Q: What surface of the target does this nanobody cover? The target is an MGMT family protein from Vibrionaceae, or possibly one domain of it.

Target sequence: MKWNQLLDLLKSSLPLGSITTYGELSDHLFGHREGGQSVRSMLQAAVDSDFTNSRFTNRVIYTNGKVADVNGQIYQLEAEGIEIKDNRVDLSKVKLVTF

Starting nanobody: EVQLVESGGGVVQPGGSLRLSCAASGFTSDTDWMYWYRQAAGIERELIASILGDRVINYVKSVKGRFTISRDNSENTMYLQMNSLRAEDTGLYYCAKAPTLADLGRGSRNWDYDYWGQGTLVTVSS

Backbone model:
Amino acid sequence: MKWNQLLDLLKSSLPLGSITTYGELSDHLFGHREGGQSVRSMLQAAVDSDFTNSRFTNRVIYTNGKVADVNGQIYQLEAEGIEIKDNRVDLSKVKLVTF
Amino acid sequence: EVQLVESGGGVVQPGGSLRLSCAASGFTSDTDWMYWYRQAAGIERELIASILGDRVINYVKSVKGRFTISRDNSENTMYLQMNSLRAEDTGLYYCAKAPTLADLGRGSRNWDYDYWGQGTLVTVSS
Repeated sequence: MKWNQLLDLLKSSLPLGSITTYGELSDHLFGHREGGQSVRSMLQAAVDSDFTNSRFTNRVIYTNGKVADVNGQIYQLEAEGIEIKDNRVDLSKVKLVTF
Repeated sequence: EVQLVESGGGVVQPGGSLRLSCAASGFTSDTDWMYWYRQAAGIERELIASILGDRVINYVKSVKGRFTISRDNSENTMYLQMNSLRAEDTGLYYCAKAPTLADLGRGSRNWDYDYWGQGTLVTVSS
């Protein structure tokens, strides 16, 4: 079970204009913050299955605020009102969702 | 209120072309996700294409290379140019739009609800 449950969590927990991190999701799913790669793989599987899922997976960024520019992520986050400088979000200025 | 109205459907022969339009009103932004879906009788509604702004575009495999999604520079109208039409393209075509921050401020509940049009019928038959 994999990416379906993770995607449902994002849909129910991450409103437009908010973000979370791979570390937060790893902590929620696995009880530790070391599962970021597994989280990234699940999110990519969701997008591979249905590209509209990127609207939700694009709200997940690296724990240090870094943004990978895939699936239109930067463009979407800026459109949602999230300020991005040098591929990085200032985590003090955003609605960061934790679980 | 956000309203979506599709137009441009009709009857066309196989191999023919149609251009669908989706006029959006209420509130529009060049930075919102918009989509085309279609539904044949007795089948679940099928995603065809998506566009974010005027630049992040995706197609499902069955239409890639034949259909083109685009938006007007004014961003009030989305288009679907459909070429090389086949009988299996017959169906009711819907546009859909994701909410924006402004849409949520106008009393929309839950930021991830999509808005839908009523659909425009495309019939591909000889």

A: It covers a mostly helical surface and the adjoining loops. With each chain numbered sequentially, rather than by an antibody scheme, the binder's framework and CDR2 meet target F51, and CDR2 extends to target G72, Y75 and Q76. CDR1 lies against target T52 and R55 and hydrogen bonds to Q76. CDR3 covers target K11, P15 and L16, while its D112 and D114 form salt bridges with target R59 and R55, respectively. All structures and binding outcomes here are computed predictions, not measurements.

Q: Is the D30L+T100L variant likely to gain or lose affinity for the target?

A: Likely neither; predicted affinity holds. Binder D30 in CDR1 has no lasting contact with the target, and T100 in CDR3 only grazes target L16. Neither leucine finds a steady partner, so the added hydrophobic surface seems to go unused. The starting design remains the running best.

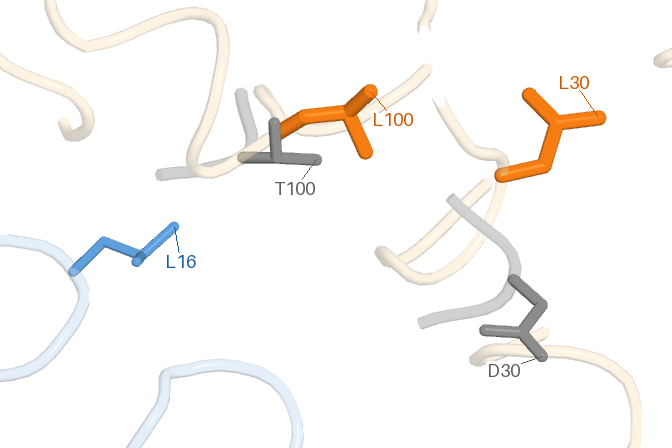
Binder substitutions D30L+T100L are shown with target L16, with old side chains in gray, new ones in orange and the target's residue in blue. The close-ups each come from a single predicted structure, whose polar contacts are dashed; some don't hold up in repeat predictions, and the text doesn't count them.

Q: Does the S50Y+N58L variant retain less affinity than the running best?

A: Yes, it is predicted to retain less. Binder S50 and N58, both in CDR2, rest against target F51, and once they are replaced the nanobody cannot be placed reliably. A tyrosine may be too bulky for the space that serine occupies, but neither substitution can be blamed separately. Both are dropped.

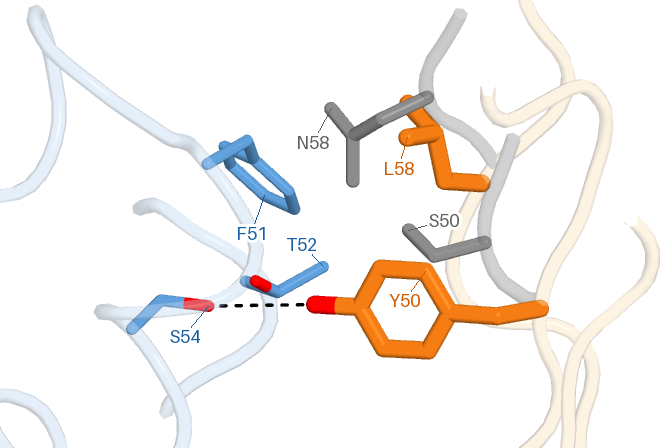
Binder substitutions S50Y+N58L are shown with target F51, T52 and S54.

Q: Does binding rise after L52E?

A: No, predicted binding falls. Binder L52 in CDR2 lies against target Y75 and Q76, whereas the glutamate variant has no dependable binding position. Leucine offers a nonpolar surface to the tyrosine ring, and a carboxylate there would probably lose water without gaining a compensating partner. L52 stays.

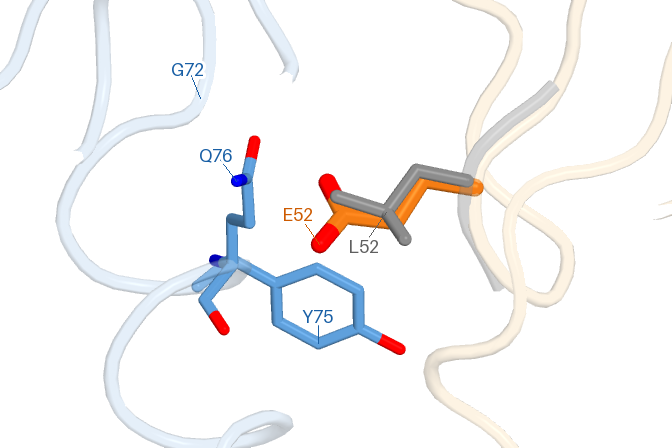
Binder substitution L52E is shown with target G72, Y75 and Q76, with the variant laid onto the earlier design's pose.

Q: Assess whether Y35L is likely to gain or lose affinity.

A: It is expected to lose affinity. Binder Y35 in CDR1 contacts target T52, and with leucine the arrangement of the complex becomes uncertain. Leucine is still hydrophobic, which suggests that this position needs something more from tyrosine, perhaps its reach, flat ring or hydroxyl. Y35 is kept.

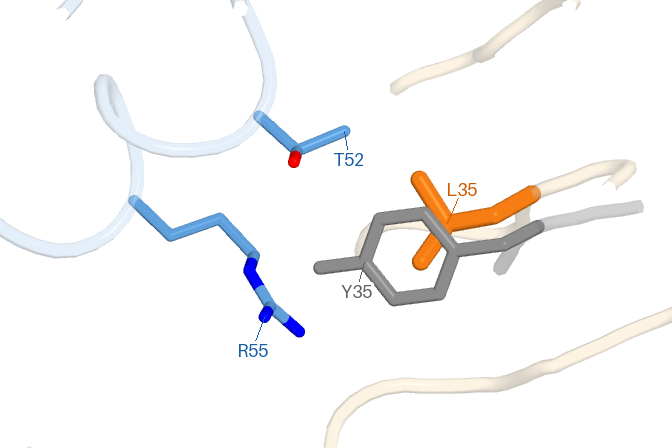
Binder substitution Y35L is shown with target T52 and R55.

Q: Does Y35T+G53A retain less affinity than the running best?

A: Yes, its computed affinity is lower. Before the change, binder Y35 meets target T52, and G53 in CDR2 just brushes target Y75. Afterward, no reliable placement emerges. Threonine may be too short to stand in for tyrosine, although the alanine could also contribute. Neither is carried forward.

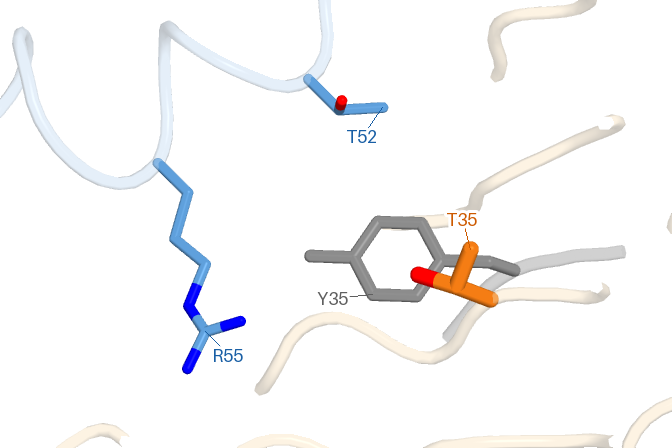
Binder substitution Y35T is shown with target T52 and R55.

Q: Determine whether binding rises after N58Y.

A: Yes, predicted binding rises. Binder position 58 contacts target F51 both before and after, but tyrosine presents a broad aromatic ring, which plausibly suits phenylalanine better than a small polar amide does. Elsewhere, binder L104 in CDR3 gains contact with target L16. The N58Y variant becomes the running best.

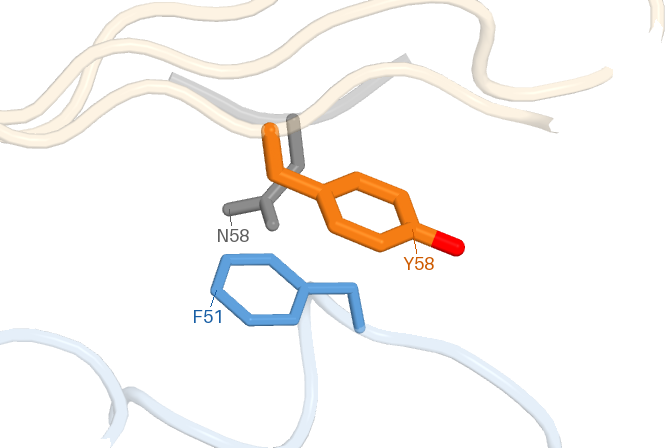
Binder substitution N58Y is shown with target F51.

Q: On that background, is W111M likely to gain or lose affinity?

A: Likely neither; modelled affinity is about the same. Binder W111 in CDR3 now rests on target P15, and methionine keeps that contact. A flexible nonpolar side chain apparently covers the proline about as well as the indole does. The running best keeps W111.

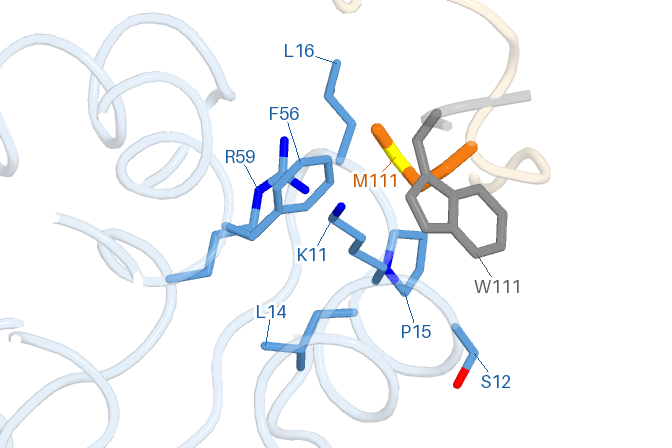
Binder substitution W111M is shown with target residues including K11, P15, L16 and F56.

Q: Does D30R retain less affinity than the running best?

A: No, it is predicted to retain about the same. Binder D30 only skims target Y75 in this design, and arginine makes no persistent contact. Reversing the charge probably matters little because the position lies at the edge of the interface. The substitution is not kept.

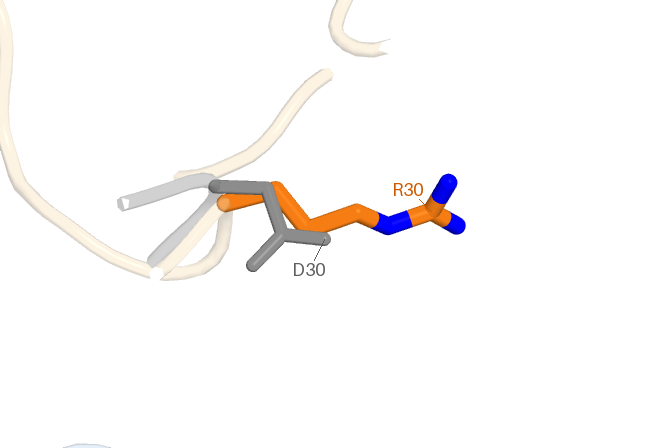
Binder substitution D30R is shown, with no target residue close enough to be drawn.

Q: Does binding rise after L52D+W111F?

A: No, predicted binding falls sharply. Binder L52 contacts target Y75 and Q76, and binder W111 contacts target P15, but the variant's placement is too uncertain to assign new contacts. Aspartate is the likelier cause, given the loss with L52E and the tolerance of W111M, though this pair does not isolate it. Both are discarded.

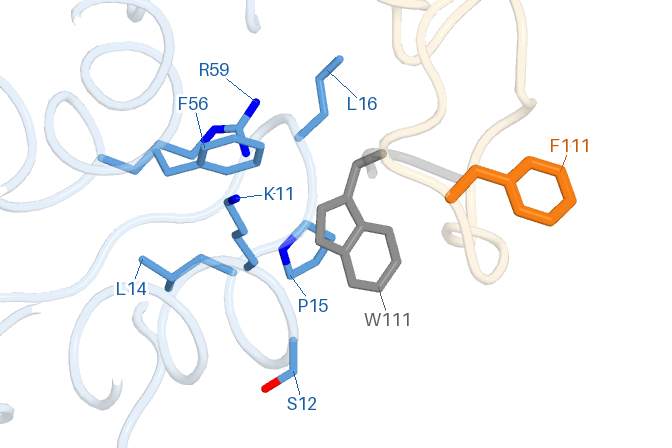
Binder substitution W111F is shown with target residues including K11, P15, L16 and F56, with the variant laid onto the earlier design's pose.

Q: Is L52R likely to gain or lose affinity?

A: It is expected to lose a great deal. Leucine's fit against target Y75 and Q76 gives way to a complex with no well-defined arrangement. Since both positive and negative replacements fare poorly, this patch seems to prefer an uncharged, nonpolar partner. L52 stays again.

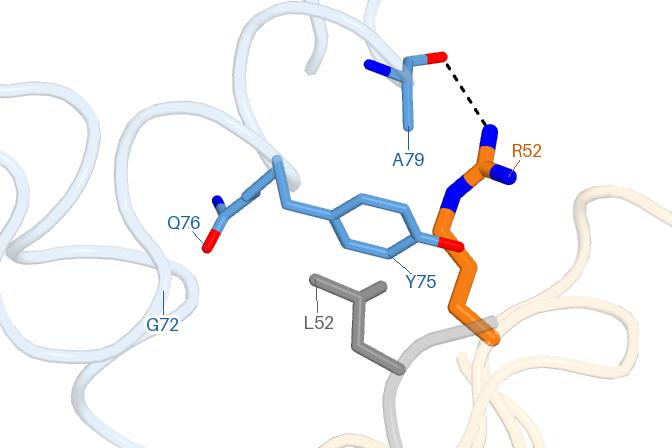
Binder substitution L52R is shown with target G72, Y75, Q76 and A79.

Q: Does Y35R+G53F retain less affinity than the running best?

A: Yes, it is predicted to retain far less. Binder Y35 sits against target T52 and binder G53 lightly touches target Y75, while the variant cannot be positioned with confidence. Arginine brings charge to a packing site, and phenylalanine may crowd the CDR2 loop. Either could be responsible, and neither is kept.

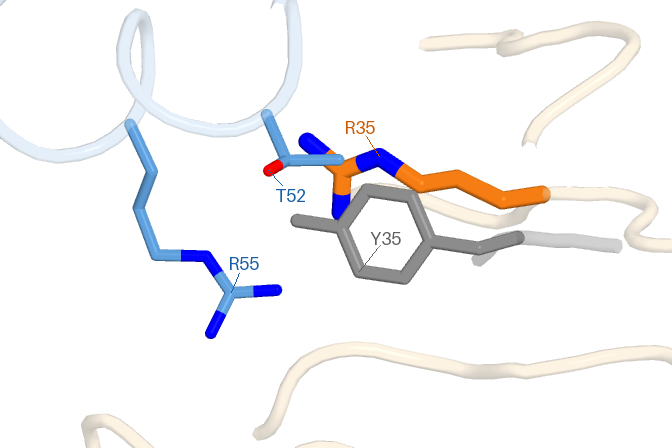
Binder substitution Y35R is shown with target T52 and R55.

Q: Determine whether binding rises after Y35F+G53Y.

A: No, computed binding drops steeply. The same contacts with target T52 and Y75 are at stake, and again no trustworthy placement results. Y35F removes only a hydroxyl, whereas G53Y puts a large ring where there was no side chain and restricts the backbone. The pair therefore cannot show whether the hydroxyl itself matters. The running best is unchanged.

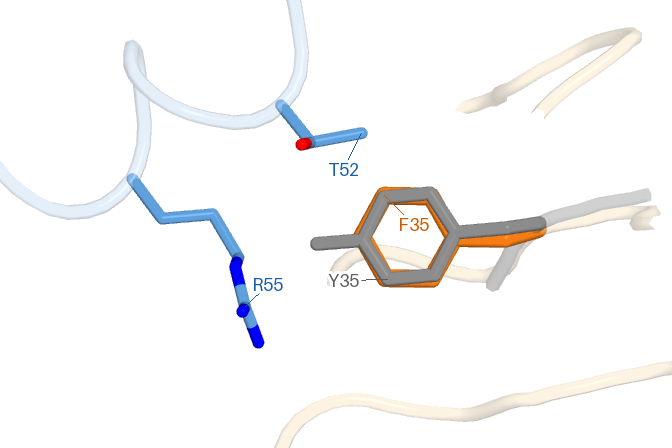
Binder substitution Y35F is shown with target T52 and R55.

Q: Assess whether T31I+Y113K is likely to gain or lose affinity.

A: It is expected to gain affinity. Binder T31 in CDR1 contacts target A79, and isoleucine keeps that contact while also reaching target Y75. Binder position 113 in CDR3 has no steady partner as either tyrosine or lysine. Broader nonpolar packing by I31 is a plausible explanation, but its share is not isolated. Both substitutions join N58Y in the running best.

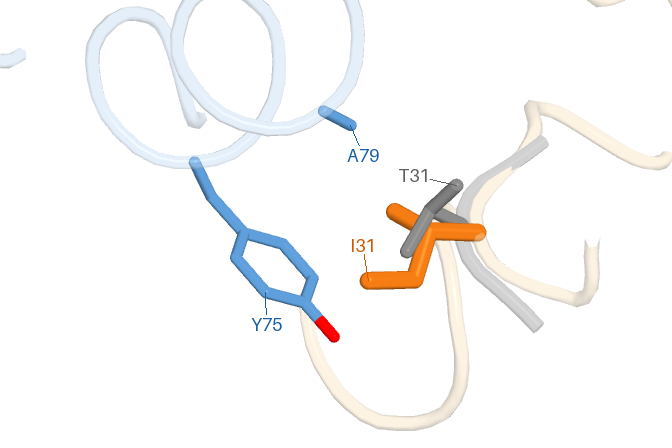
Binder substitution T31I is shown with target Y75 and A79.

Q: Does D30S+T100P retain less affinity than the running best?

A: No, it is predicted to hold more. Binder position 30 has no stable contact before or after, and proline gives up T100's faint touch on target L16, so the local contacts do not explain the gain. The nanobody does shift. Binder L47 moves from target T52 to F51, and binder I57 picks up target F51 and N71. Binder V56 leaves target G72, and binder L101 leaves target L16. Proline might stiffen CDR3 in a useful shape, though the serine could matter too. Both are carried forward.

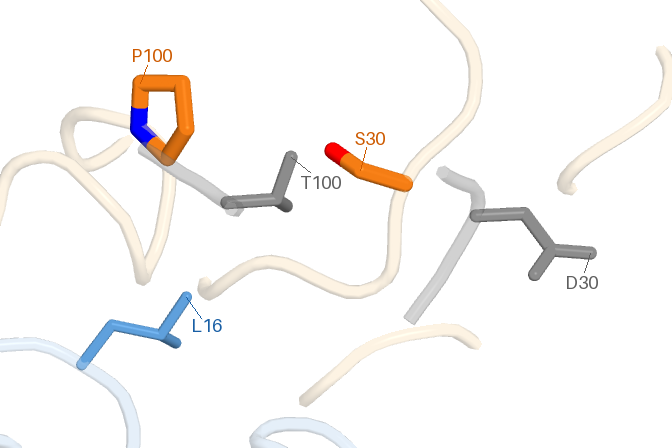
Binder substitutions D30S+T100P are shown with target L16.

Q: Does binding rise after G105R?

A: No, predicted binding falls. Binder G105 in CDR3 lightly touches the target stretch from L10 to P15, along with F56 and R59, yet arginine finds no lasting contact. The nanobody shifts: binder L47 returns from target F51 to T52, and binder I57 loses target F51 and N71. Binder V56 regains target G72, and binder L101 meets target A79. Glycine probably lets the loop settle into a space too tight for arginine. G105 stays.

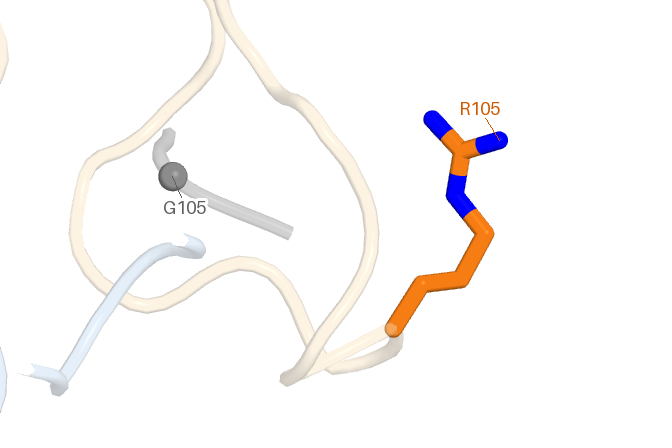
Binder substitution G105R is shown with the old binder laid onto the new pose and no target residue close enough to be drawn.

Q: Is L104F+D114R likely to gain or lose affinity?

A: It is expected to lose heavily. In CDR3, binder L104 lies against target R55 and F56, with a backbone hydrogen bond to target R59. Phenylalanine contacts target R55 and R59 but lacks that bond and the F56 contact. Binder D114 forms a salt bridge with target R55, whereas arginine touches and hydrogen bonds to target T52 while placing its positive charge near target R55.

Binder W111 gains a backbone hydrogen bond to target R55, and binder D112 a salt bridge to target K11, but these apparently do not compensate. Turning attraction into repulsion is a plausible cause, although L104F may share the blame. Both are dropped.

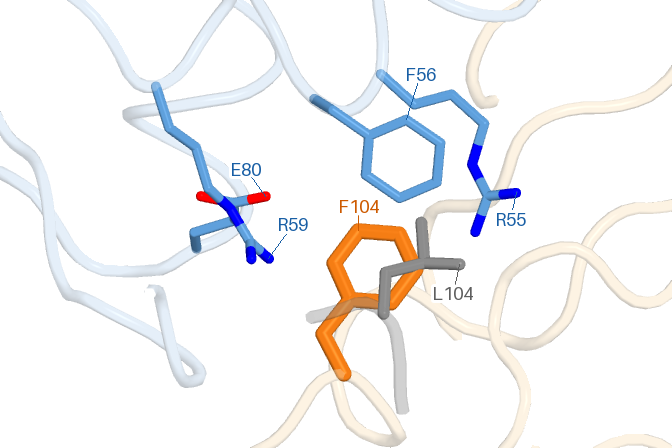
Binder substitution L104F is shown with target R55, F56, R59 and E80.

Q: Which design is best overall?

A: It carries D30S+T31I+N58Y+T100P+Y113K. Its predicted binding is far better than that of the starting design, and its interface is modelled with confidence.

Final sequence: EVQLVESGGGVVQPGGSLRLSCAASGFTSSIDWMYWYRQAAGIERELIASILGDRVIYYVKSVKGRFTISRDNSENTMYLQMNSLRAEDTGLYYCAKAPPLADLGRGSRNWDKDYWGQGTLVTVSS

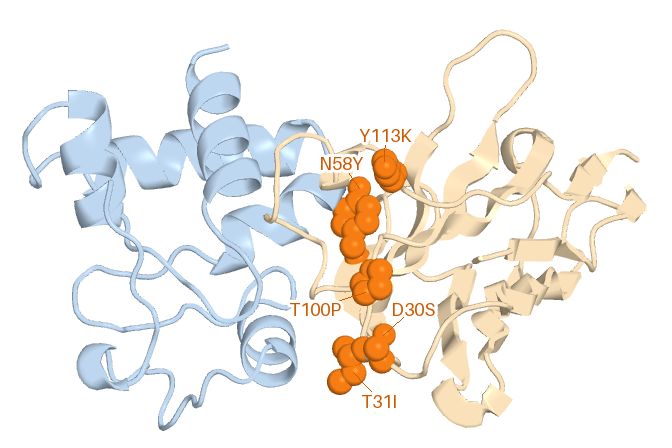
The whole final complex is shown with the target in pale blue, the binder in pale orange and the side chains that differ from the start as orange spheres.

Q: What does this target want from a binder?

A: The predictions favor nonpolar and aromatic cover for two target rings. Target F51 is met by binder W33, L47, S50, I57 and Y58, and tyrosine at 58 is the one gain traced to a single substitution. Target Y75 is met by aliphatic side chains at binder positions 31 and 52, along with the binder's own R55.

They also favor complementary partners for the target's arginines. Target R55 pairs with acidic binder D114 and contacts binder W33, Y35, A98 and L104. In the final model, binder Y35 hydrogen bonds to it, and binder W33 to target Q76. Target R59 takes backbone hydrogen bonds involving binder L101 and L104. Binder position 111 accepts tryptophan or methionine, and position 30 appears tolerant, while P100 and K113 are supported only as members of pairs.

The predictions argue against a charge at binder position 52, replacing the tyrosine at 35, or putting a long, charged side chain at 105. With less certainty, because the evidence comes from paired substitutions, they favor keeping 50 small, 53 as glycine, 104 as leucine and 114 negatively charged.